Design review of a minibinder against an actinomycete cupin

The binder covers a patch of strands and loops on a quercetin dioxygenase-like cupin family protein from Actinomycetes. This surface mixes nonpolar side chains, including methionine, leucine, isoleucine and proline, with histidines and a few acidic residues. All structures and outcomes here are computed predictions of the interface and its quality, with no experiment behind them.

Target sequence: MSVVHAGDAEVHEMHGATFTSYVAPRTGSGELCAWRLDIKPDTTGVAHSVTREEVLYLLDGELRVTVEGVTHTVIKGDAVLVPAGATLRVDNLGPTTATAWVSTSVGLEGVLADGTRITPPWVS

Starting binder, 65 residues: MNKEERKALKEPLEQALYDLEGKFYYYYFKLKKANGLVSEEDLEAFKEAYEAAKKAMQEAIKALD

Predicted complex (target, then binder):
Amino acid sequence: MSVVHAGDAEVHEMHGATFTSYVAPRTGSGELCAWRLDIKPDTTGVAHSVTREEVLYLLDGELRVTVEGVTHTVIKGDAVLVPAGATLRVDNLGPTTATAWVSTSVGLEGVLADGTRITPPWVS
Amino acid sequence: MNKEERKALKEPLEQALYDLEGKFYYYYFKLKKANGLVSEEDLEAFKEAYEAAKKAMQEAIKALD
Repeated sequence: MSVVHAGDAEVHEMHGATFTSYVAPRTGSGELCAWRLDIKPDTTGVAHSVTREEVLYLLDGELRVTVEGVTHTVIKGDAVLVPAGATLRVDNLGPTTATAWVSTSVGLEGVLADGTRITPPWVS
Repeated sequence: MNKEERKALKEPLEQALYDLEGKFYYYYFKLKKANGLVSEEDLEAFKEAYEAAKKAMQEAIKALD
């Protein structure tokens, strides 16, 4: 499938955010995953890490993005590179919903505090 | 208990809840894709129970504000 229409994207509400998965193995991708991330105002995240690089491009609003303990203010038009294995936290402390486009490679896993690896549903 | 002490109690609980949600949905989708192991009705009831428990835990953590 070459085009994923908005009505066919799979929506996941987890971790205080909404992940709308467009590109993933489910929709025929062999190498890339991509989803829209929506985070409501006054939402604080939790520090976590994933096994593949992520790129976040902010489409609207603002975010506080902490990578390896360093916090950045991210605004519309900015891109963030999150290296594989880096600790990431995303907070929306602004007054409006923040919307971002996020990409990674197929095979991304989250790593839990006990070392367990899980595959998030938006990359499956 | 002061603000910093309350924050120090909240953070491990928030991390635990984050990890639990990751595990829950990981297994939820594995079961959903495993044809015939669990009925759709039972799986959705399991998800509804999880979401209710999460909400209760979030409210309990918020009480530490």

The binder meets the target with its first helix. Tyr18 lies against target His15, Val46 and His48, while Glu21 and Tyr25 rest on target Met14. Asp19 and Lys23 face the target stretch from Leu112 to Thr116, Tyr26 covers target Ile118 and Thr119, and Phe29 reaches target His12 and Pro121. Each variant edits the baseline, meaning the best binder so far.

1. Tyr18Trp/Lys23Arg/Phe29Trp/Tyr50Phe is superior to the starting design by the score. Trp18 keeps the tyrosine's neighbors but trades a hydrogen bond to target His48 for a backbone hydrogen bond with target His15. Arg23 retains the salt bridge to target Asp114 and adds a hydrogen bond to target Thr116. Trp29 extends to target Glu10 and hydrogen-bonds to target His12, and the unedited Lys33 now pairs with that glutamate, though close to the like charge of target Arg26. Position 50, in the second helix, stays off the interface. Larger rings and added polar contacts plausibly help, but no edit can be credited alone. All four carry forward.

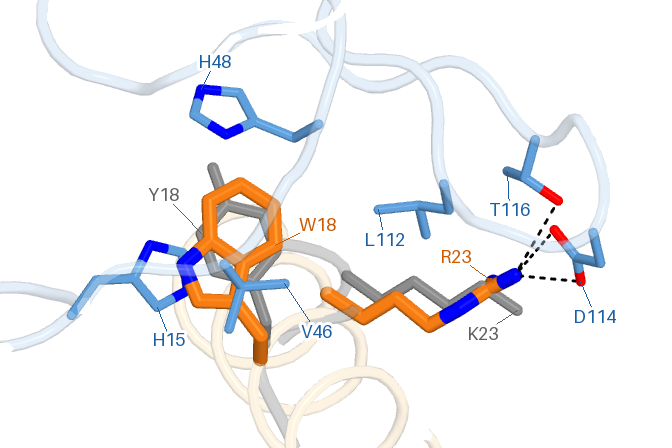
Tyr18Trp and Lys23Arg, with old side chains in gray, new ones in orange, and target His15, Val46, His48, Leu112, Asp114 and Thr116 in blue. These views use one predicted model apiece and draw its polar contacts as dashes; the text counts only contacts that most of the models share.

2. Trp18Phe/Gly22Phe/Tyr25Val/Glu40Asp leaves the modelled interaction essentially unchanged. Where Gly22 only grazes the surface, Phe22 lies against target Met14, Gly110, Leu112, Pro120 and Trp122. However, Phe18 lacks the backbone hydrogen bond with target His15, position 25 shifts from target Met14 to Pro121 and Trp122, and Trp29 moves its hydrogen bond from target His12 to Glu10. Position 40 makes no lasting contact. Gains and losses may cancel, and the baseline stays.

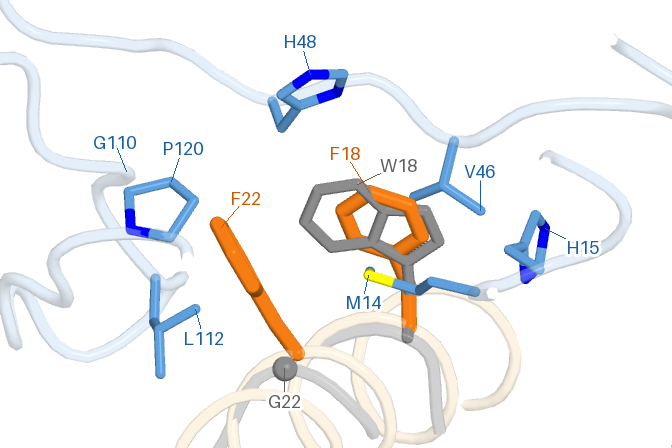
Trp18Phe and Gly22Phe beside target Met14, His15, Val46, His48, Gly110, Leu112 and Pro120.

3. With Asn2Thr/Gln15Arg/Gly22Met/Tyr26Ala, the modelled interaction gets stronger. Met22 settles among target Met14, His15, Leu112, Ile118, Pro120 and Trp122, a largely nonpolar pocket that suits a flexible hydrophobic chain. Arg15 keeps the glutamine's contacts with target Val46 and Ala113 and adds hydrogen bonds to the target backbone at Ala47 and Val111. Ala26 gives up most of the tyrosine's contact with target Ile118 and Thr119, while Arg23 now reaches that isoleucine. Position 2 is off the interface. Pocket filling and backbone bonding probably both contribute, and all four edits enter the baseline.

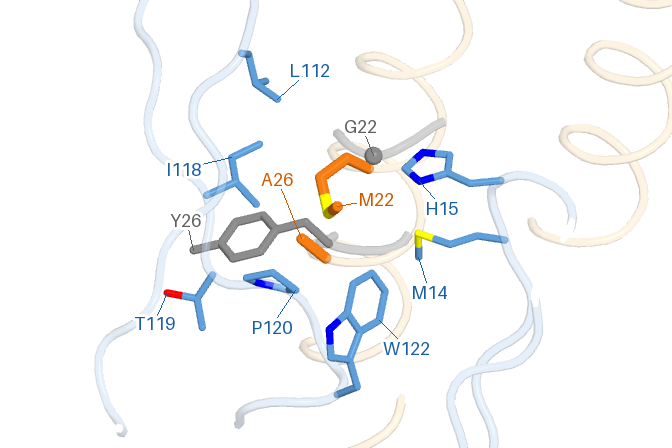
Gly22Met and Tyr26Ala with target Met14, His15, Leu112, Ile118, Thr119, Pro120 and Trp122.

4. Tyr28Asn is strongly disfavored by the calculation, which can no longer place the binder reliably. Tyr28 has no persistent contact with the target, so the interface contacts do not explain this. Asparagine is a poor helix former and much smaller than tyrosine, and it may unsettle the binding helix. Tyr28 stays.

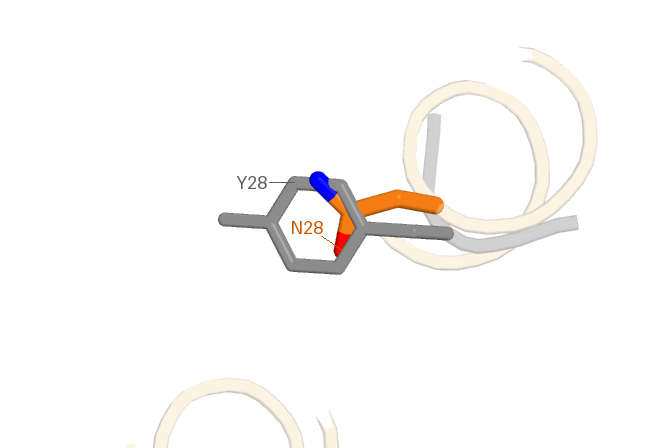
Tyr28Asn laid onto the baseline's pose, with no target residue near enough to draw.

5. Trp18Tyr/Asp19Leu/Met22Ala/Tyr25Met is far inferior by the score and is dropped. No dependable complex emerges, so only the old contacts offer clues. Alanine cannot fill the pocket that Met22 occupies, and a leucine side chain cannot reproduce the hydrogen bond from Asp19 to the backbone of target Ala113. The rings lying against target His15 and Met14 change too, and any of these edits could contribute.

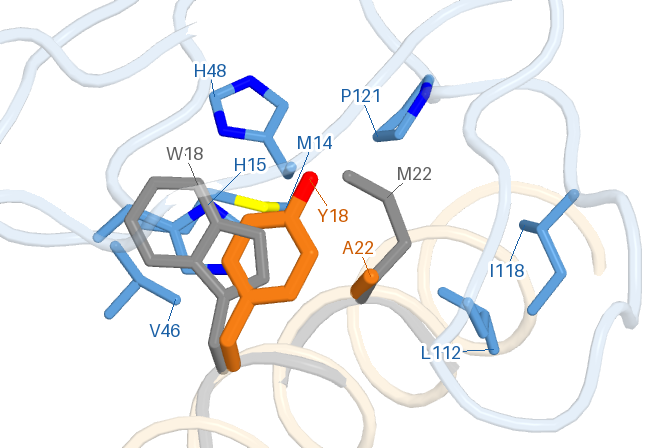
Trp18Tyr and Met22Ala laid onto the baseline's pose, near target Met14, His15, Val46, His48, Leu112, Ile118 and Pro121.

6. Ala34Ser is favored by the calculation and joins the baseline. The position lies in a binder loop just past the first helix, and neither residue holds a contact with the target. A small polar side chain might suit the loop better, but the contacts offer no explanation.

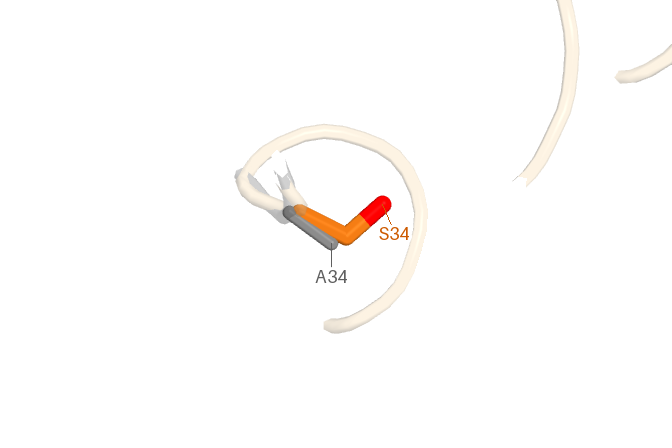
Ala34Ser, with no target residue within drawing range.

7. Trp18Gln/Tyr25Asn/Trp29Asn/Lys33Tyr makes the modelled interaction much weaker, leaving the binder's placement uncertain. Three aromatic residues that cover target His12, Met14, His15 and their neighbors become smaller amides, and Tyr33 cannot form the salt bridge to target Glu10. Loss of broad packing surface is a likely cause, although the edits are not separated. None is kept.

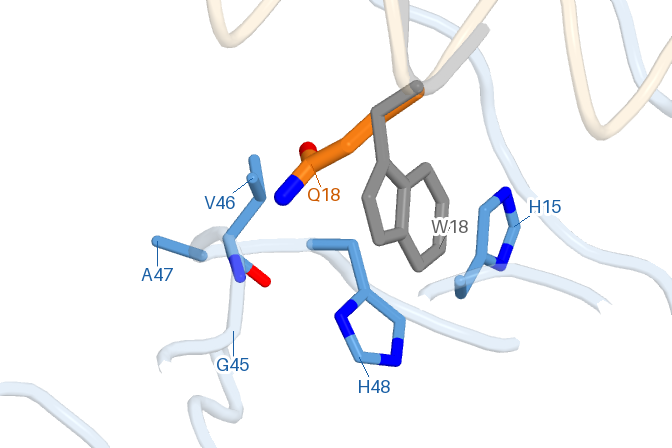
Trp18Gln laid onto the baseline's pose, beside target His15, Gly45, Val46, Ala47 and His48.

8. The calculation heavily disfavors Arg15Lys/Glu21Arg/Met22Asp/Arg23His and finds no convincing arrangement for it. In the baseline's geometry, Asp22 would bury a charge in the nonpolar pocket, which is usually costly. His23 is shorter than arginine and mostly neutral, making it a poor partner for target Asp114, and Arg21 reverses the charge of a residue that hydrogen-bonds to the backbone of target His15. The baseline stands.

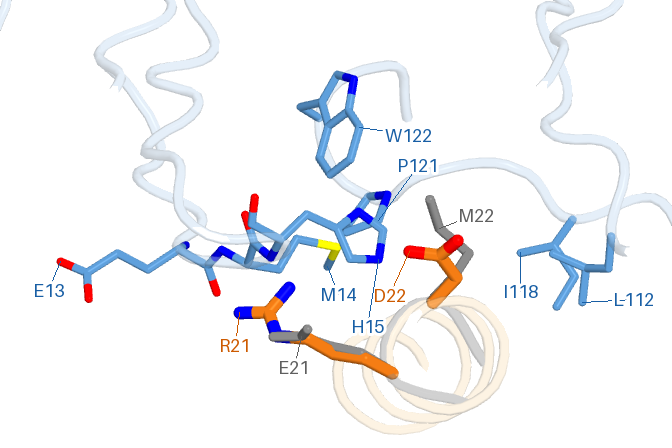
Met22Asp and Glu21Arg laid onto the baseline's pose, with target Glu13, Met14, His15, Leu112, Ile118, Pro121 and Trp122.

9. Glu14Asp/Arg15Leu/Arg23Tyr/Ala26Arg is markedly inferior by the score, with no trustworthy model of the complex. Glu14 only brushes target Val46, so the other edits seem likelier causes. Leucine cannot supply the hydrogen bond from Arg15 to the backbone of target Val111, Tyr23 has no charge to pair with target Asp114, and Arg26 would put a long charged chain beside target Ile118. The variant is set aside.

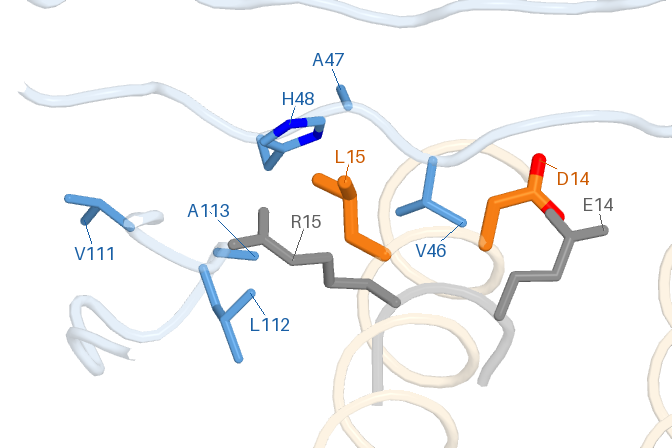
Arg15Leu and Glu14Asp near target Val46, Ala47, His48, Val111, Leu112 and Ala113.

10. Under Glu14Asn/Glu21Ala/Arg23Tyr/Lys33Ile, the modelled interaction gets far weaker and the binding mode is unresolved. The edits remove the side chains behind several polar links: Glu21 to the backbone of target His15, Arg23 to target Asp114 and Thr116, and Lys33 to target Glu10. Met22 and both binder tryptophans remain, which suggests that their packing is not enough by itself. Nothing carries forward.

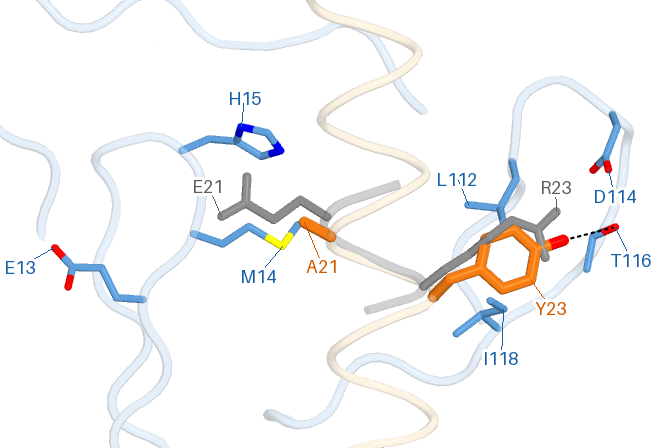
Arg23Tyr and Glu21Ala with target Glu13, Met14, His15, Leu112, Asp114, Thr116 and Ile118.

11. Glu51Leu is inferior to the baseline by the score. Neither residue engages the target from this site in the second helix, so contacts do not account for the result. An effect on the binder's own fold or charge is possible. Glu51 is retained.

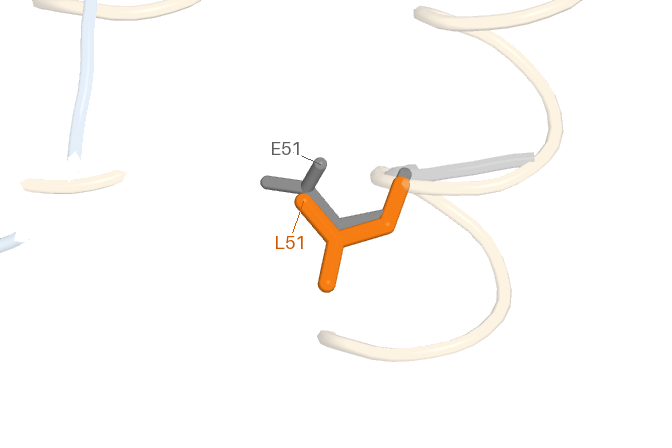
Glu51Leu, with no target residue close enough to show.

12. Arg15Glu is disfavored by the calculation. Glutamate still rests against target Val46 and Ala113, but the hydrogen bond to the backbone of target Val111 disappears. Arginine can donate to a backbone carbonyl and a carboxylate cannot, so this single edit points to a preference for a donor, though the charge reversal may also matter. Arg15 stays.

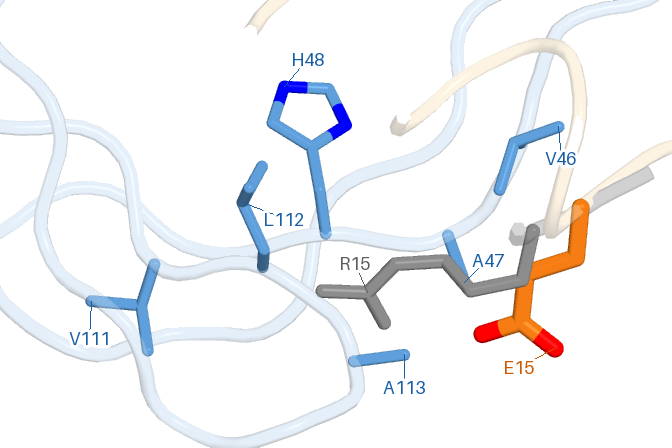
Arg15Glu beside target Val46, Ala47, His48, Val111, Leu112 and Ala113.

13. Asp19Glu/Glu21Ala/Arg23Lys/Lys33Arg weakens the modelled interaction greatly. Glu19 preserves the hydrogen bond to the backbone of target Ala113, both salt bridges survive, and Arg33 adds hydrogen bonds to target Pro121 and Ser124. Against that, Ala21 loses its bond to target His15 and most of its packing, and Lys23 lets go of target Thr116. The unedited Arg15 and Trp18 also lose their hydrogen bonds with target Val111 and His15, respectively, suggesting that the helix sits less well. The baseline is kept.

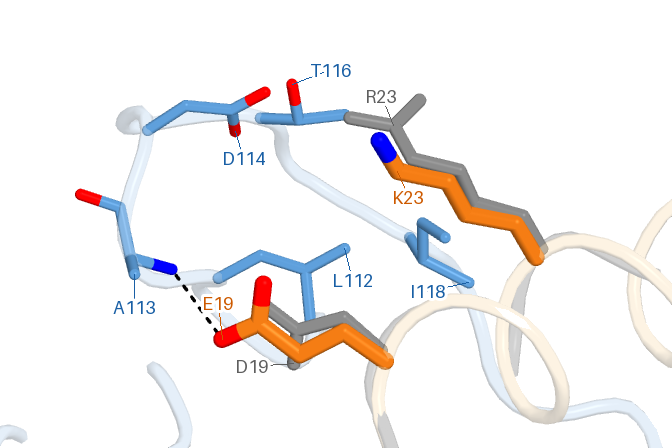
Arg23Lys and Asp19Glu facing target Leu112, Ala113, Asp114, Thr116 and Ile118.

14. Pro12Lys is about level with the baseline by the score. Replacing a proline often steadies a helix, but no benefit shows at this site in the first helix, where neither residue has a regular target partner. The edit is not adopted.

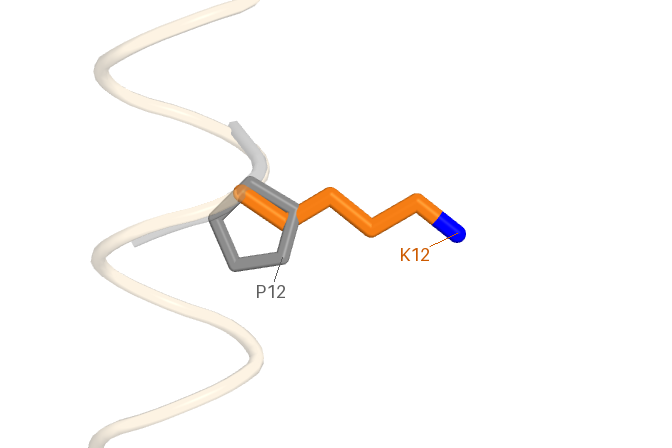
Pro12Lys, with no target residue near enough to appear.

15. Asp19Met is sharply disfavored by the calculation, and the binder has no well-defined position on the target. Asp19 lies against target Leu112 and hydrogen-bonds to the backbone of target Ala113. Methionine could offer packing but is a poor hydrogen-bond acceptor, so this lone edit suggests that the polar link is an important anchor. Asp19 remains.

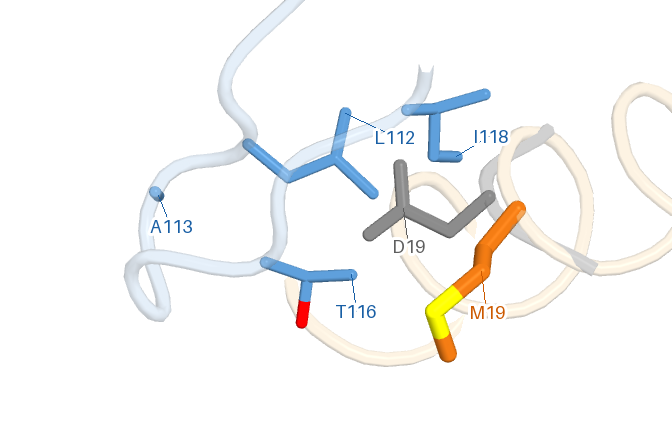
Asp19Met near target Leu112, Ala113, Thr116 and Ile118.

16. Arg15Gln/Asp19Glu/Glu21Gln/Ala26Met proves far inferior by the score and yields no reliable complex. Gln15 lacks arginine's bonds to the target backbone in the earlier designs, Glu19 lengthens the side chain anchored at target Ala113, and Gln21 removes a charge beside target His15. Met26 adds bulk near target Ile118, although tyrosine fits there in the starting design. Several modest mismatches may add up, and the edits are discarded.

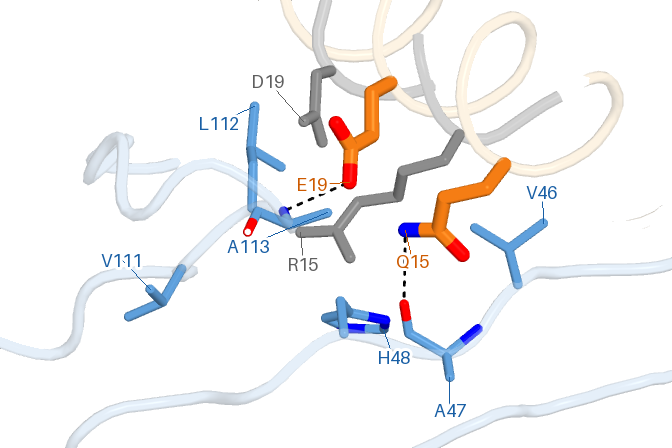
Arg15Gln and Asp19Glu with target Val46, Ala47, His48, Val111, Leu112 and Ala113.

17. With Trp18Phe/Asp19Glu/Arg23Ser/Tyr25Phe, the modelled interaction becomes much weaker and its geometry doubtful. Serine is too short to replace Arg23 along target Leu112, Thr116 and Ile118, and it cannot form the salt bridge to target Asp114. Phe18 and Glu19 each appear in an earlier variant that still docks, and Phe25 keeps a ring for target Met14. That makes Ser23 a reasonable suspect without isolating it. The baseline is unchanged.

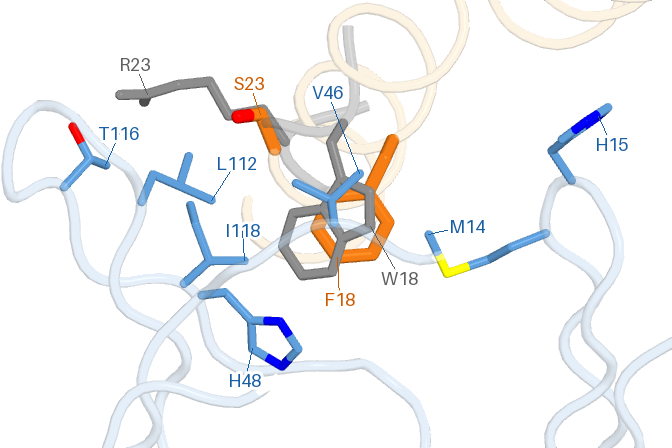
Trp18Phe and Arg23Ser among target Met14, His15, Val46, His48, Leu112, Thr116 and Ile118.

The best design overall is variant 6, which carries Asn2Thr/Gln15Arg/Tyr18Trp/Gly22Met/Lys23Arg/Tyr26Ala/Phe29Trp/Ala34Ser/Tyr50Phe. It is far superior to the starting design by the score, and its interface is predicted with confidence.

Final binder: MTKEERKALKEPLERALWDLEMRFYAYYWKLKKSNGLVSEEDLEAFKEAFEAAKKAMQEAIKALD

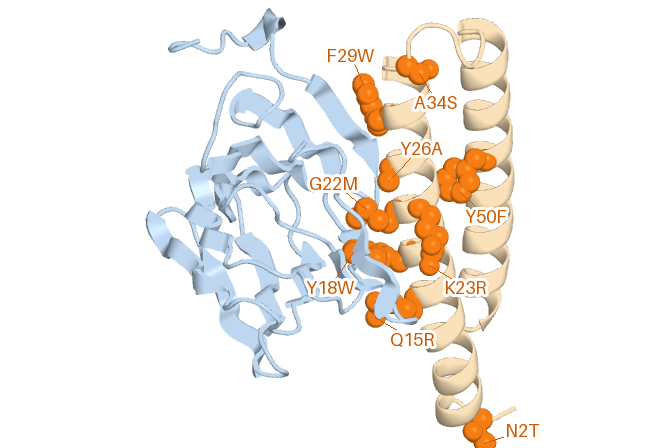
The whole final complex, with the target in pale blue, the binder in pale orange and the side chains that differ from the start as orange spheres.

Against this target, the predictions favor a helix with a hydrophobic center flanked by aromatic and polar anchors. Binder Met22 fills the pocket around target Met14, Leu112, Ile118 and Trp122. Trp18 covers target His15, Val46 and His48, Tyr25 rests on target Met14, and Trp29 covers target His12 and Pro121, while alanine suffices at position 26. These preferences all come from grouped edits.

Single edits support a hydrogen-bond donor at binder position 15 and an acceptor at 19, where arginine and aspartate engage the target backbone. Every variant with glutamate at 19 fares much worse, though always alongside other edits. The favored design also has Glu21 bonded to the backbone of target His15, Arg23 paired with target Asp114, and Lys33 paired with target Glu10.

The predictions argue against shrinking or charging binder Met22, replacing the interface aromatics with small polar residues, making position 15 acidic or position 19 nonpolar, and stripping the polar links at 21 and 23. They also favor keeping binder Tyr28, Ser34 and Glu51, which affect the computed outcome without any lasting contact with the target.